# Shaping a minibinder for a SnoaL-like protein

The surface this binder covers is formed mainly by the two ends of the target chain: an N-terminal loop and a helical stretch at the C-terminus. The target is a SnoaL-like domain-containing protein from Aspergillaceae, and the binder is a 71-residue miniprotein with three helices.

Target sequence: MGWTLPSLTSTPSVPVPNPHPSASSEIDSIISVIKGFVSALNAKNSTEFEKYCVRAGGMSLGPPAPTTPRFCTIGAFVEHIAKLDDEIEERIWDPEVKVYGDGNLAAVWAPFRAKVNGVVNHVGVELFVLHKLNGRWKVTGLADSCRRPTEEEKILLF

Starting binder: GLSEESRQLLKAAIEKHAGKDGKFDRKSGLGFLADLLEFGQSDDEDLREEAERLFEFSQRELRKEFYHPNQ

All structures and effects on binding here are computed, so treat them as plausible estimates rather than measurements. Each design makes one or two swaps in the working design, meaning the best binder so far.

## 1. S58N

Binder S58, in helix 3, becomes a larger polar residue. The starting binder cannot be placed reliably on the target, so the serine's partners are unknown. The swap is predicted to be harmful. Placement stays uncertain, leaving no contacts to explain the loss, and S58 is kept.

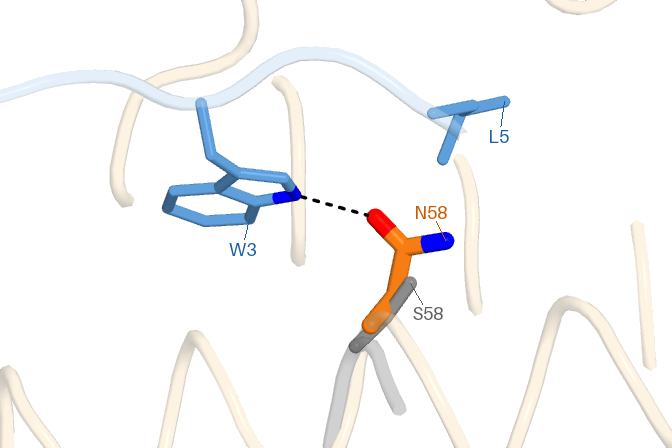
S58N near target W3 and L5, with the old side chain gray, the new one orange and target residues blue. These views use one predicted model apiece and draw its polar contacts as dashes; only those that persist from model to model count as bonds in the text.

## 2. Y67R

Late in helix 3, binder Y67, with no known partners, trades its aromatic ring for a flexible, positively charged side chain. The result is inferior by the score. Neither version has a trustworthy docked structure, so the cause is unclear. Tyrosine stays.

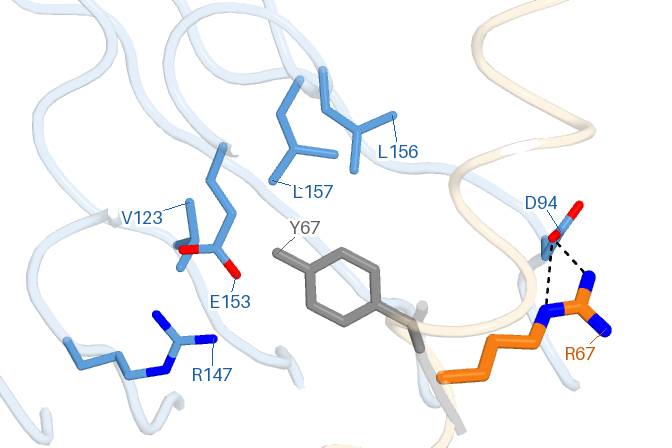
Y67R with nearby target residues, including E153, L156 and L157.

## 3. L54A

Binder L54, another helix 3 residue with unknown contacts, is trimmed to alanine. This is predicted to be harmless, but brings no gain and is not adopted. With both complexes uncertain, the tie says little about what leucine could contribute.

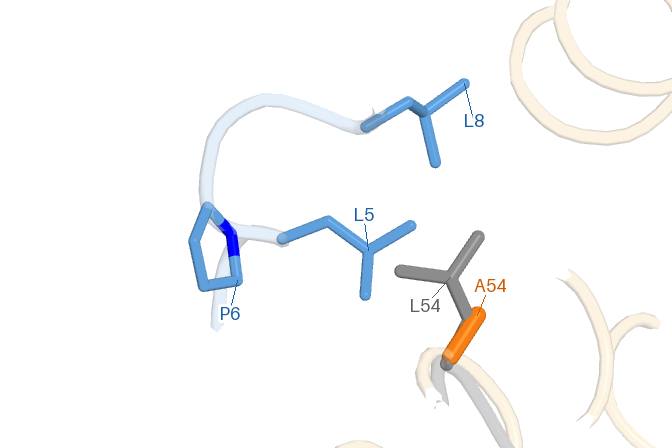
L54A beside target L5, P6 and L8.

## 4. F66G

This swap removes the whole side chain of binder F66, in helix 3, whose partners are also undefined. It gives a predicted loss, and F66 remains. Glycine tends to destabilize helices, a possible cause, though there is no dependable interface to inspect.

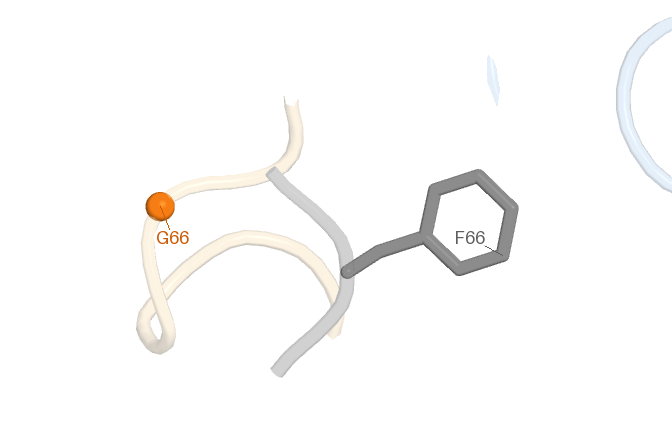
F66G, with the old binder laid onto the new pose and no target residue close enough to draw.

## 5. L30F

In helix 2, binder L30, with no contacts yet assigned, becomes a larger, aromatic hydrophobe. By the score, the variant is inferior. Its position on the target remains unresolved, so contacts offer no explanation, and the start is still the working design.

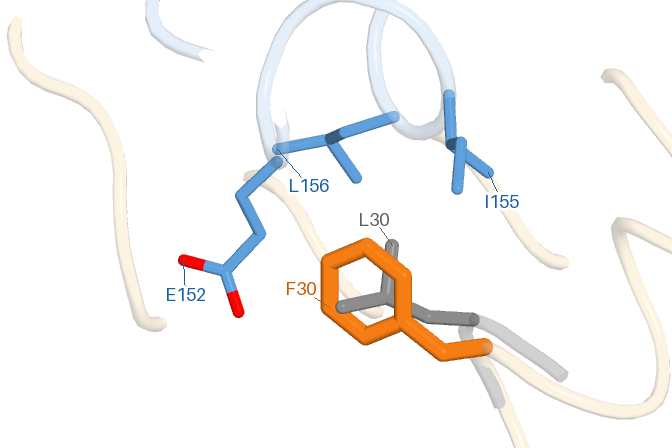
L30F near target E152, I155 and L156.

## 6. L37I

Binder L37, in helix 2 and likewise without known partners, becomes its isomer, which branches closer to the backbone. The swap is predicted to be helpful and enters the working design.

The binder now takes a well-defined position, with I37 against target I155 and F158. Since size and hydrophobicity hardly change, the likely advantage is a shape that better fits this nonpolar patch.

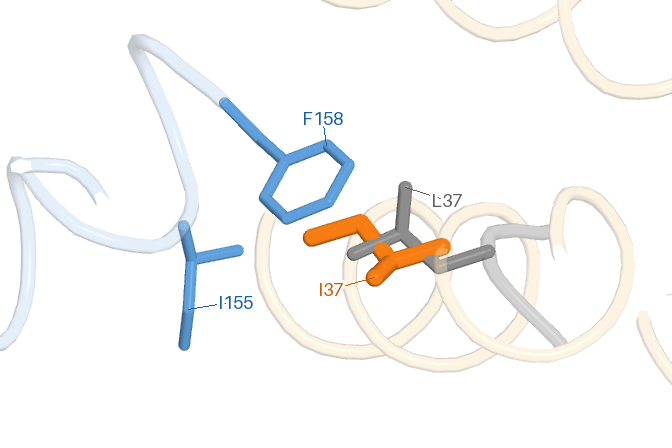
L37I beside target I155 and F158.

## 7. R26E and E56K

Two binder charges are reversed. R26, in helix 2, forms a salt bridge with target E152, and E56, in helix 3, forms one with target R91. Together the swaps are predicted to be harmless, and the working design is unchanged.

Neither new residue holds a steady contact, and the bridge from binder R63 to target D94 also disappears. These ion pairs seem to add little net stability, perhaps because water solvates the separated charges nearly as well.

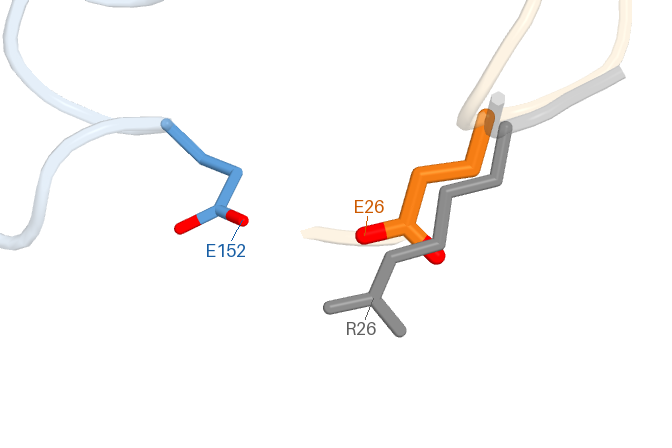
R26E with target E152.

## 8. I37F and E56Y

Aromatic rings replace binder I37, which rests on target I155 and F158, and binder E56, which pairs with target R91. The predicted loss is large, and both swaps are dropped.

The binder no longer docks convincingly. Phenylalanine may fit poorly at a site that already distinguishes isoleucine from leucine, but tyrosine could share the blame.

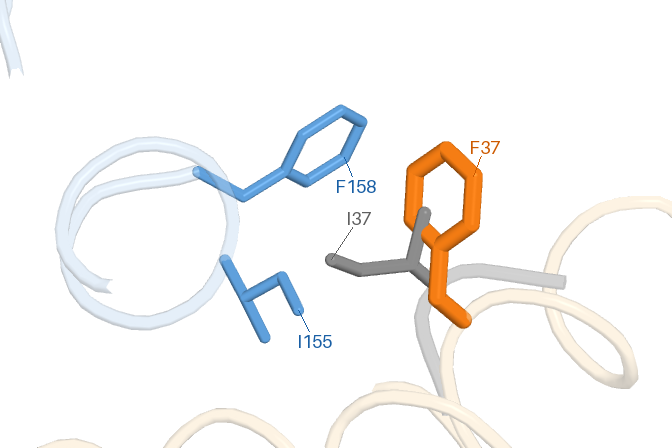
I37F near target I155 and F158.

## 9. K11L

Binder K11, in helix 1, only grazes target L8. Leucine in its place is about equal by the score, so lysine stays. The new side chain does settle against target L8, a reminder that an added hydrophobic contact need not improve a design.

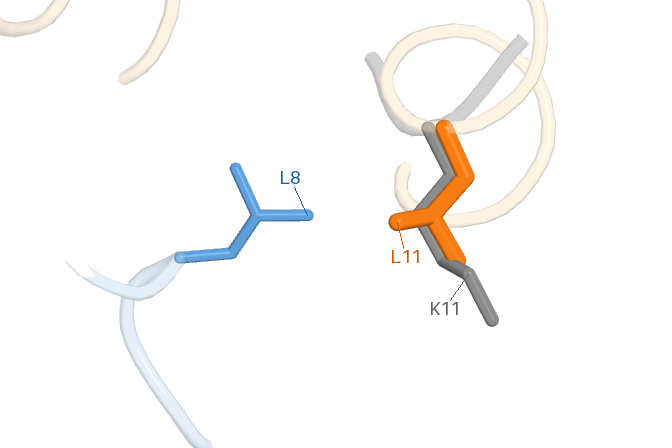
K11L beside target L8.

## 10. L62N

Binder L62, in helix 3, touches target W3 and L156, linking the two ends of the target chain. Swapping it for asparagine is predicted to be very harmful, and leucine is retained.

No reliable binding arrangement survives. Asparagine probably leaves the space underfilled while putting a polar amide among nonpolar groups, where its hydrogen-bonding needs are hard to meet.

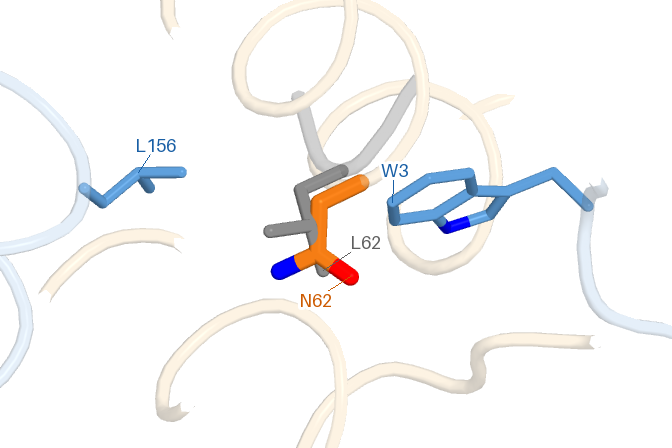
L62N near target W3 and L156, with the variant laid onto the earlier design's pose.

## 11. G22E and I37L

Binder G22, a loop residue brushing target W3 and T4, becomes glutamate, while I37, lying on target I155 and F158, returns to leucine. This design is far inferior by the score and is set aside.

Docking becomes uncertain again. Design 6 suggests that the return to leucine is enough to explain this, and any separate effect of G22E is hidden.

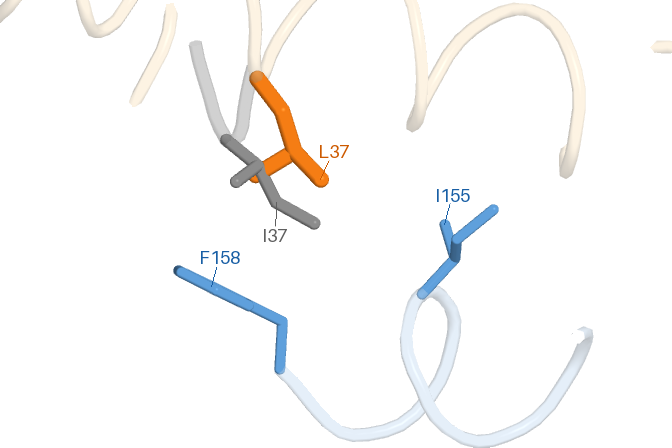
I37L with target I155 and F158.

## 12. L30R

Binder L30 now lies against target E152 and L156, and arginine puts a positive charge there. A large predicted loss follows, so L30 stays.

The complex is too uncertain to assign new contacts. Pairing with target E152 might seem attractive, but losing leucine's packing and partly burying a charge probably cost more.

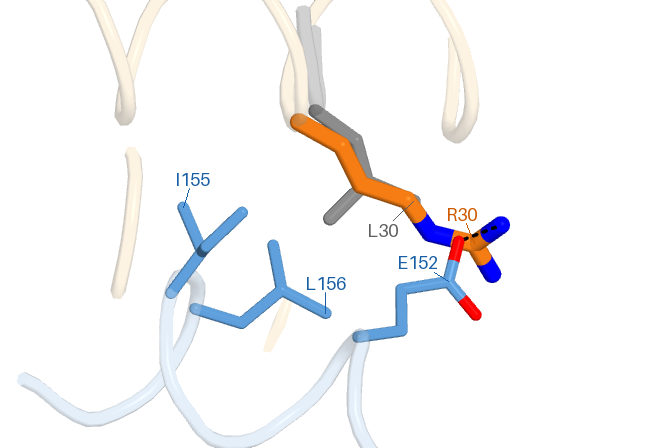
L30R near target E152, I155 and L156.

## 13. L2M and G40M

Methionine replaces both binder L2, in the opening loop, and G40, in helix 2. Neither original residue touches the target consistently. The predicted gain is large, and both swaps join the working design.

M40 reaches target F158, while M2 has no lasting partner. Elsewhere, binder F66 gains packing against target E152 and L156, and binder E56 and Q59 lose their polar links to target R91. Methionine at 40 plausibly extends the hydrophobic interface and supports the helix better than glycine, but neither swap is tested alone, so the credit belongs to the pair.

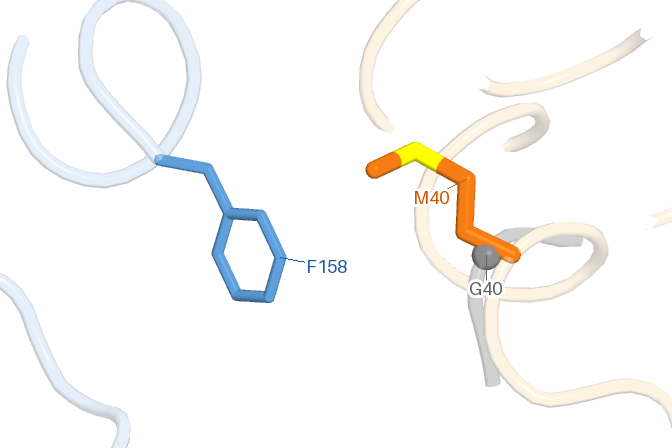
G40M beside target F158.

## 14. K11L

The helix 1 swap returns in the updated working design, where binder K11 has no persistent target contact. This time it is predicted to be harmful, and it is left out.

L11 and binder R7 both meet target L8, and binder Y67 reaches target L157. However, binder L30 loses target I155, and binder F66 loses target E152 and L156. A local contact may come at the price of a poorer fit elsewhere, so a swap's value depends on its background.

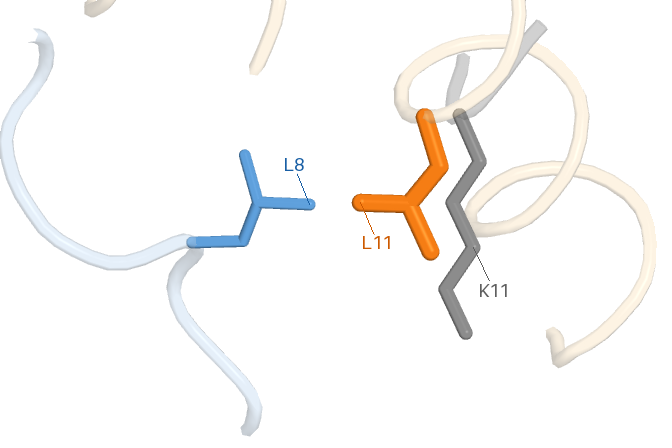
K11L with target L8.

## 15. L30K

Lysine replaces binder L30, which at this stage nestles against target E152, I155 and L156. The variant is far inferior by the score and is discarded.

As with arginine, the binder has no clear placement. Phenylalanine also lost ground in the starting binder, so this site seems to prefer both leucine's nonpolar character and its compact shape.

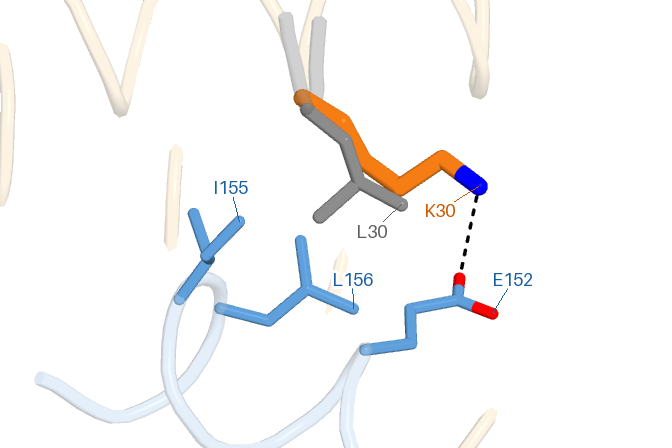
L30K near target E152, I155 and L156.

## 16. L33F and Y67F

Two binder residues become phenylalanine. L33, in helix 2, contacts target L156, while Y67 leans on target E153 and L156 and hydrogen-bonds to that glutamate. The pair is predicted to be very harmful and is not kept.

The modelled complex becomes unreliable. F33 may crowd target L156, and F67 lacks tyrosine's hydrogen-bonding hydroxyl. Either or both could be responsible.

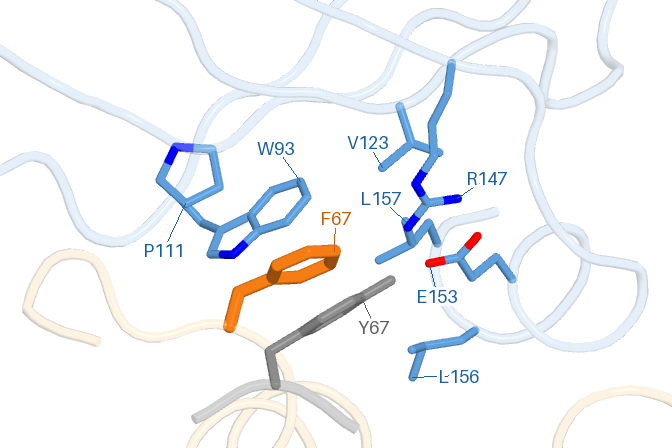
Y67F laid onto the earlier design's pose, near target residues including E153, L156 and L157.

## 17. E65I

Binder E65, in helix 3, makes only glancing contact with target M1, G2 and W3. Swapping it for isoleucine yields a predicted gain, which is carried forward.

I65 sits against target W3. A branched hydrocarbon probably covers the broad indole ring more favorably than a glutamate, whose charge prefers water.

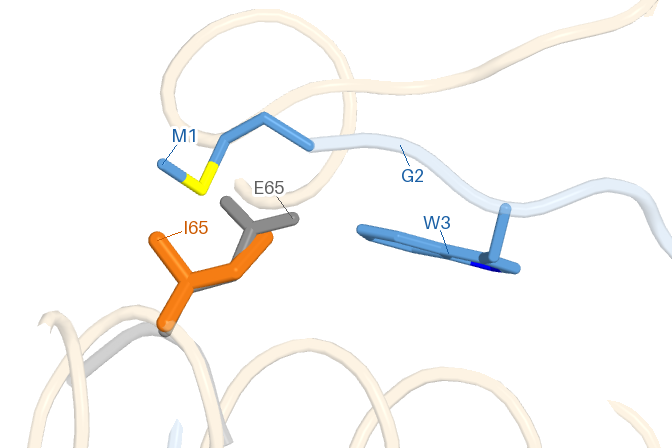
E65I beside target M1, G2 and W3.

## 18. R60K

Binder R60, in helix 3, has no regular partner on the target, and lysine preserves its charge. The swap is neutral by the score, so R60 remains.

K60 also stays free of steady contact, which fits the result. Binder L54 shifts from target P6 to L5, and binder R63 loses target L156, with no evident net cost.

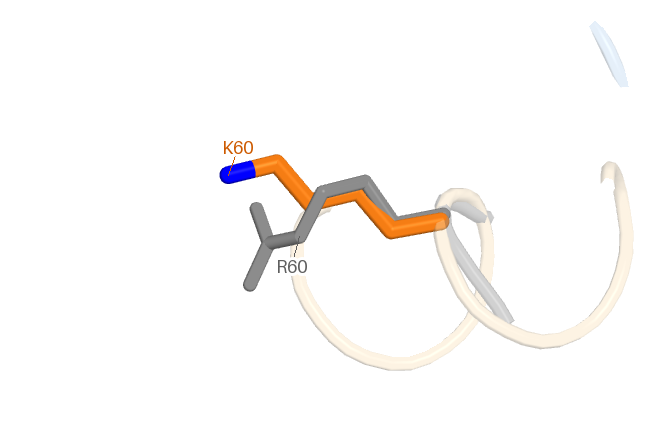
R60K, with no target residue close enough to draw.

## What this target wants from a binder

The best binder overall is design 17, which carries L2M, L37I, G40M and E65I. It is far superior to the start by the score, and its interface is predicted with confidence.

Final binder: GMSEESRQLLKAAIEKHAGKDGKFDRKSGLGFLADLIEFMQSDDEDLREEAERLFEFSQRELRKIFYHPNQ

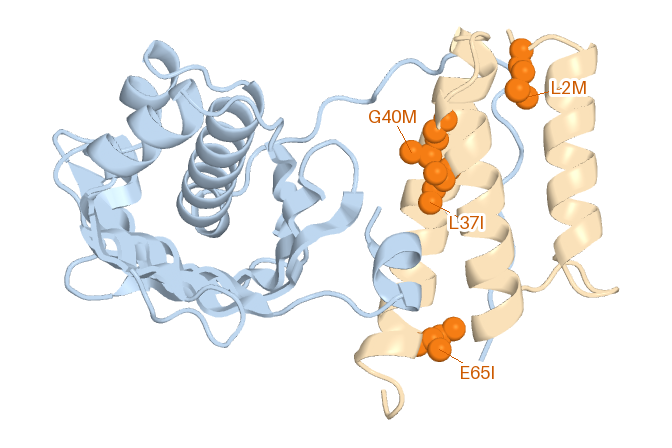
The final complex, with the target pale blue, the binder pale orange and side chains that differ from the start as orange spheres.

The predictions favor closely fitted hydrophobic cover over both ends of the target. At the C-terminal end, target I155, L156 and F158 are met by binder L30, L33, I37 and M40. Leucine is preferred at 30 and isoleucine at 37, while support for leucine at 33 and methionine at 40 comes from paired swaps. Nearby, aromatic binder F66 and Y67 add packing, and the tyrosine hydrogen-bonds to target E153.

At the N-terminal end, target W3 favors nonpolar neighbors: isoleucine at binder position 65 and leucine at 62, which also reaches target L156. Binder F24 and F57 cover target W3 and L5, with F24 adding a backbone hydrogen bond to that tryptophan, though neither position is varied here.

The predictions disfavor positive charge or an aromatic ring at binder position 30, asparagine at 58 or 62, glycine at 66 and arginine at 67. Larger rings at 33 and 37 are suspect. The salt bridges from binder positions 26 and 56 appear dispensable, so the fit of the nonpolar side chains deserves attention first.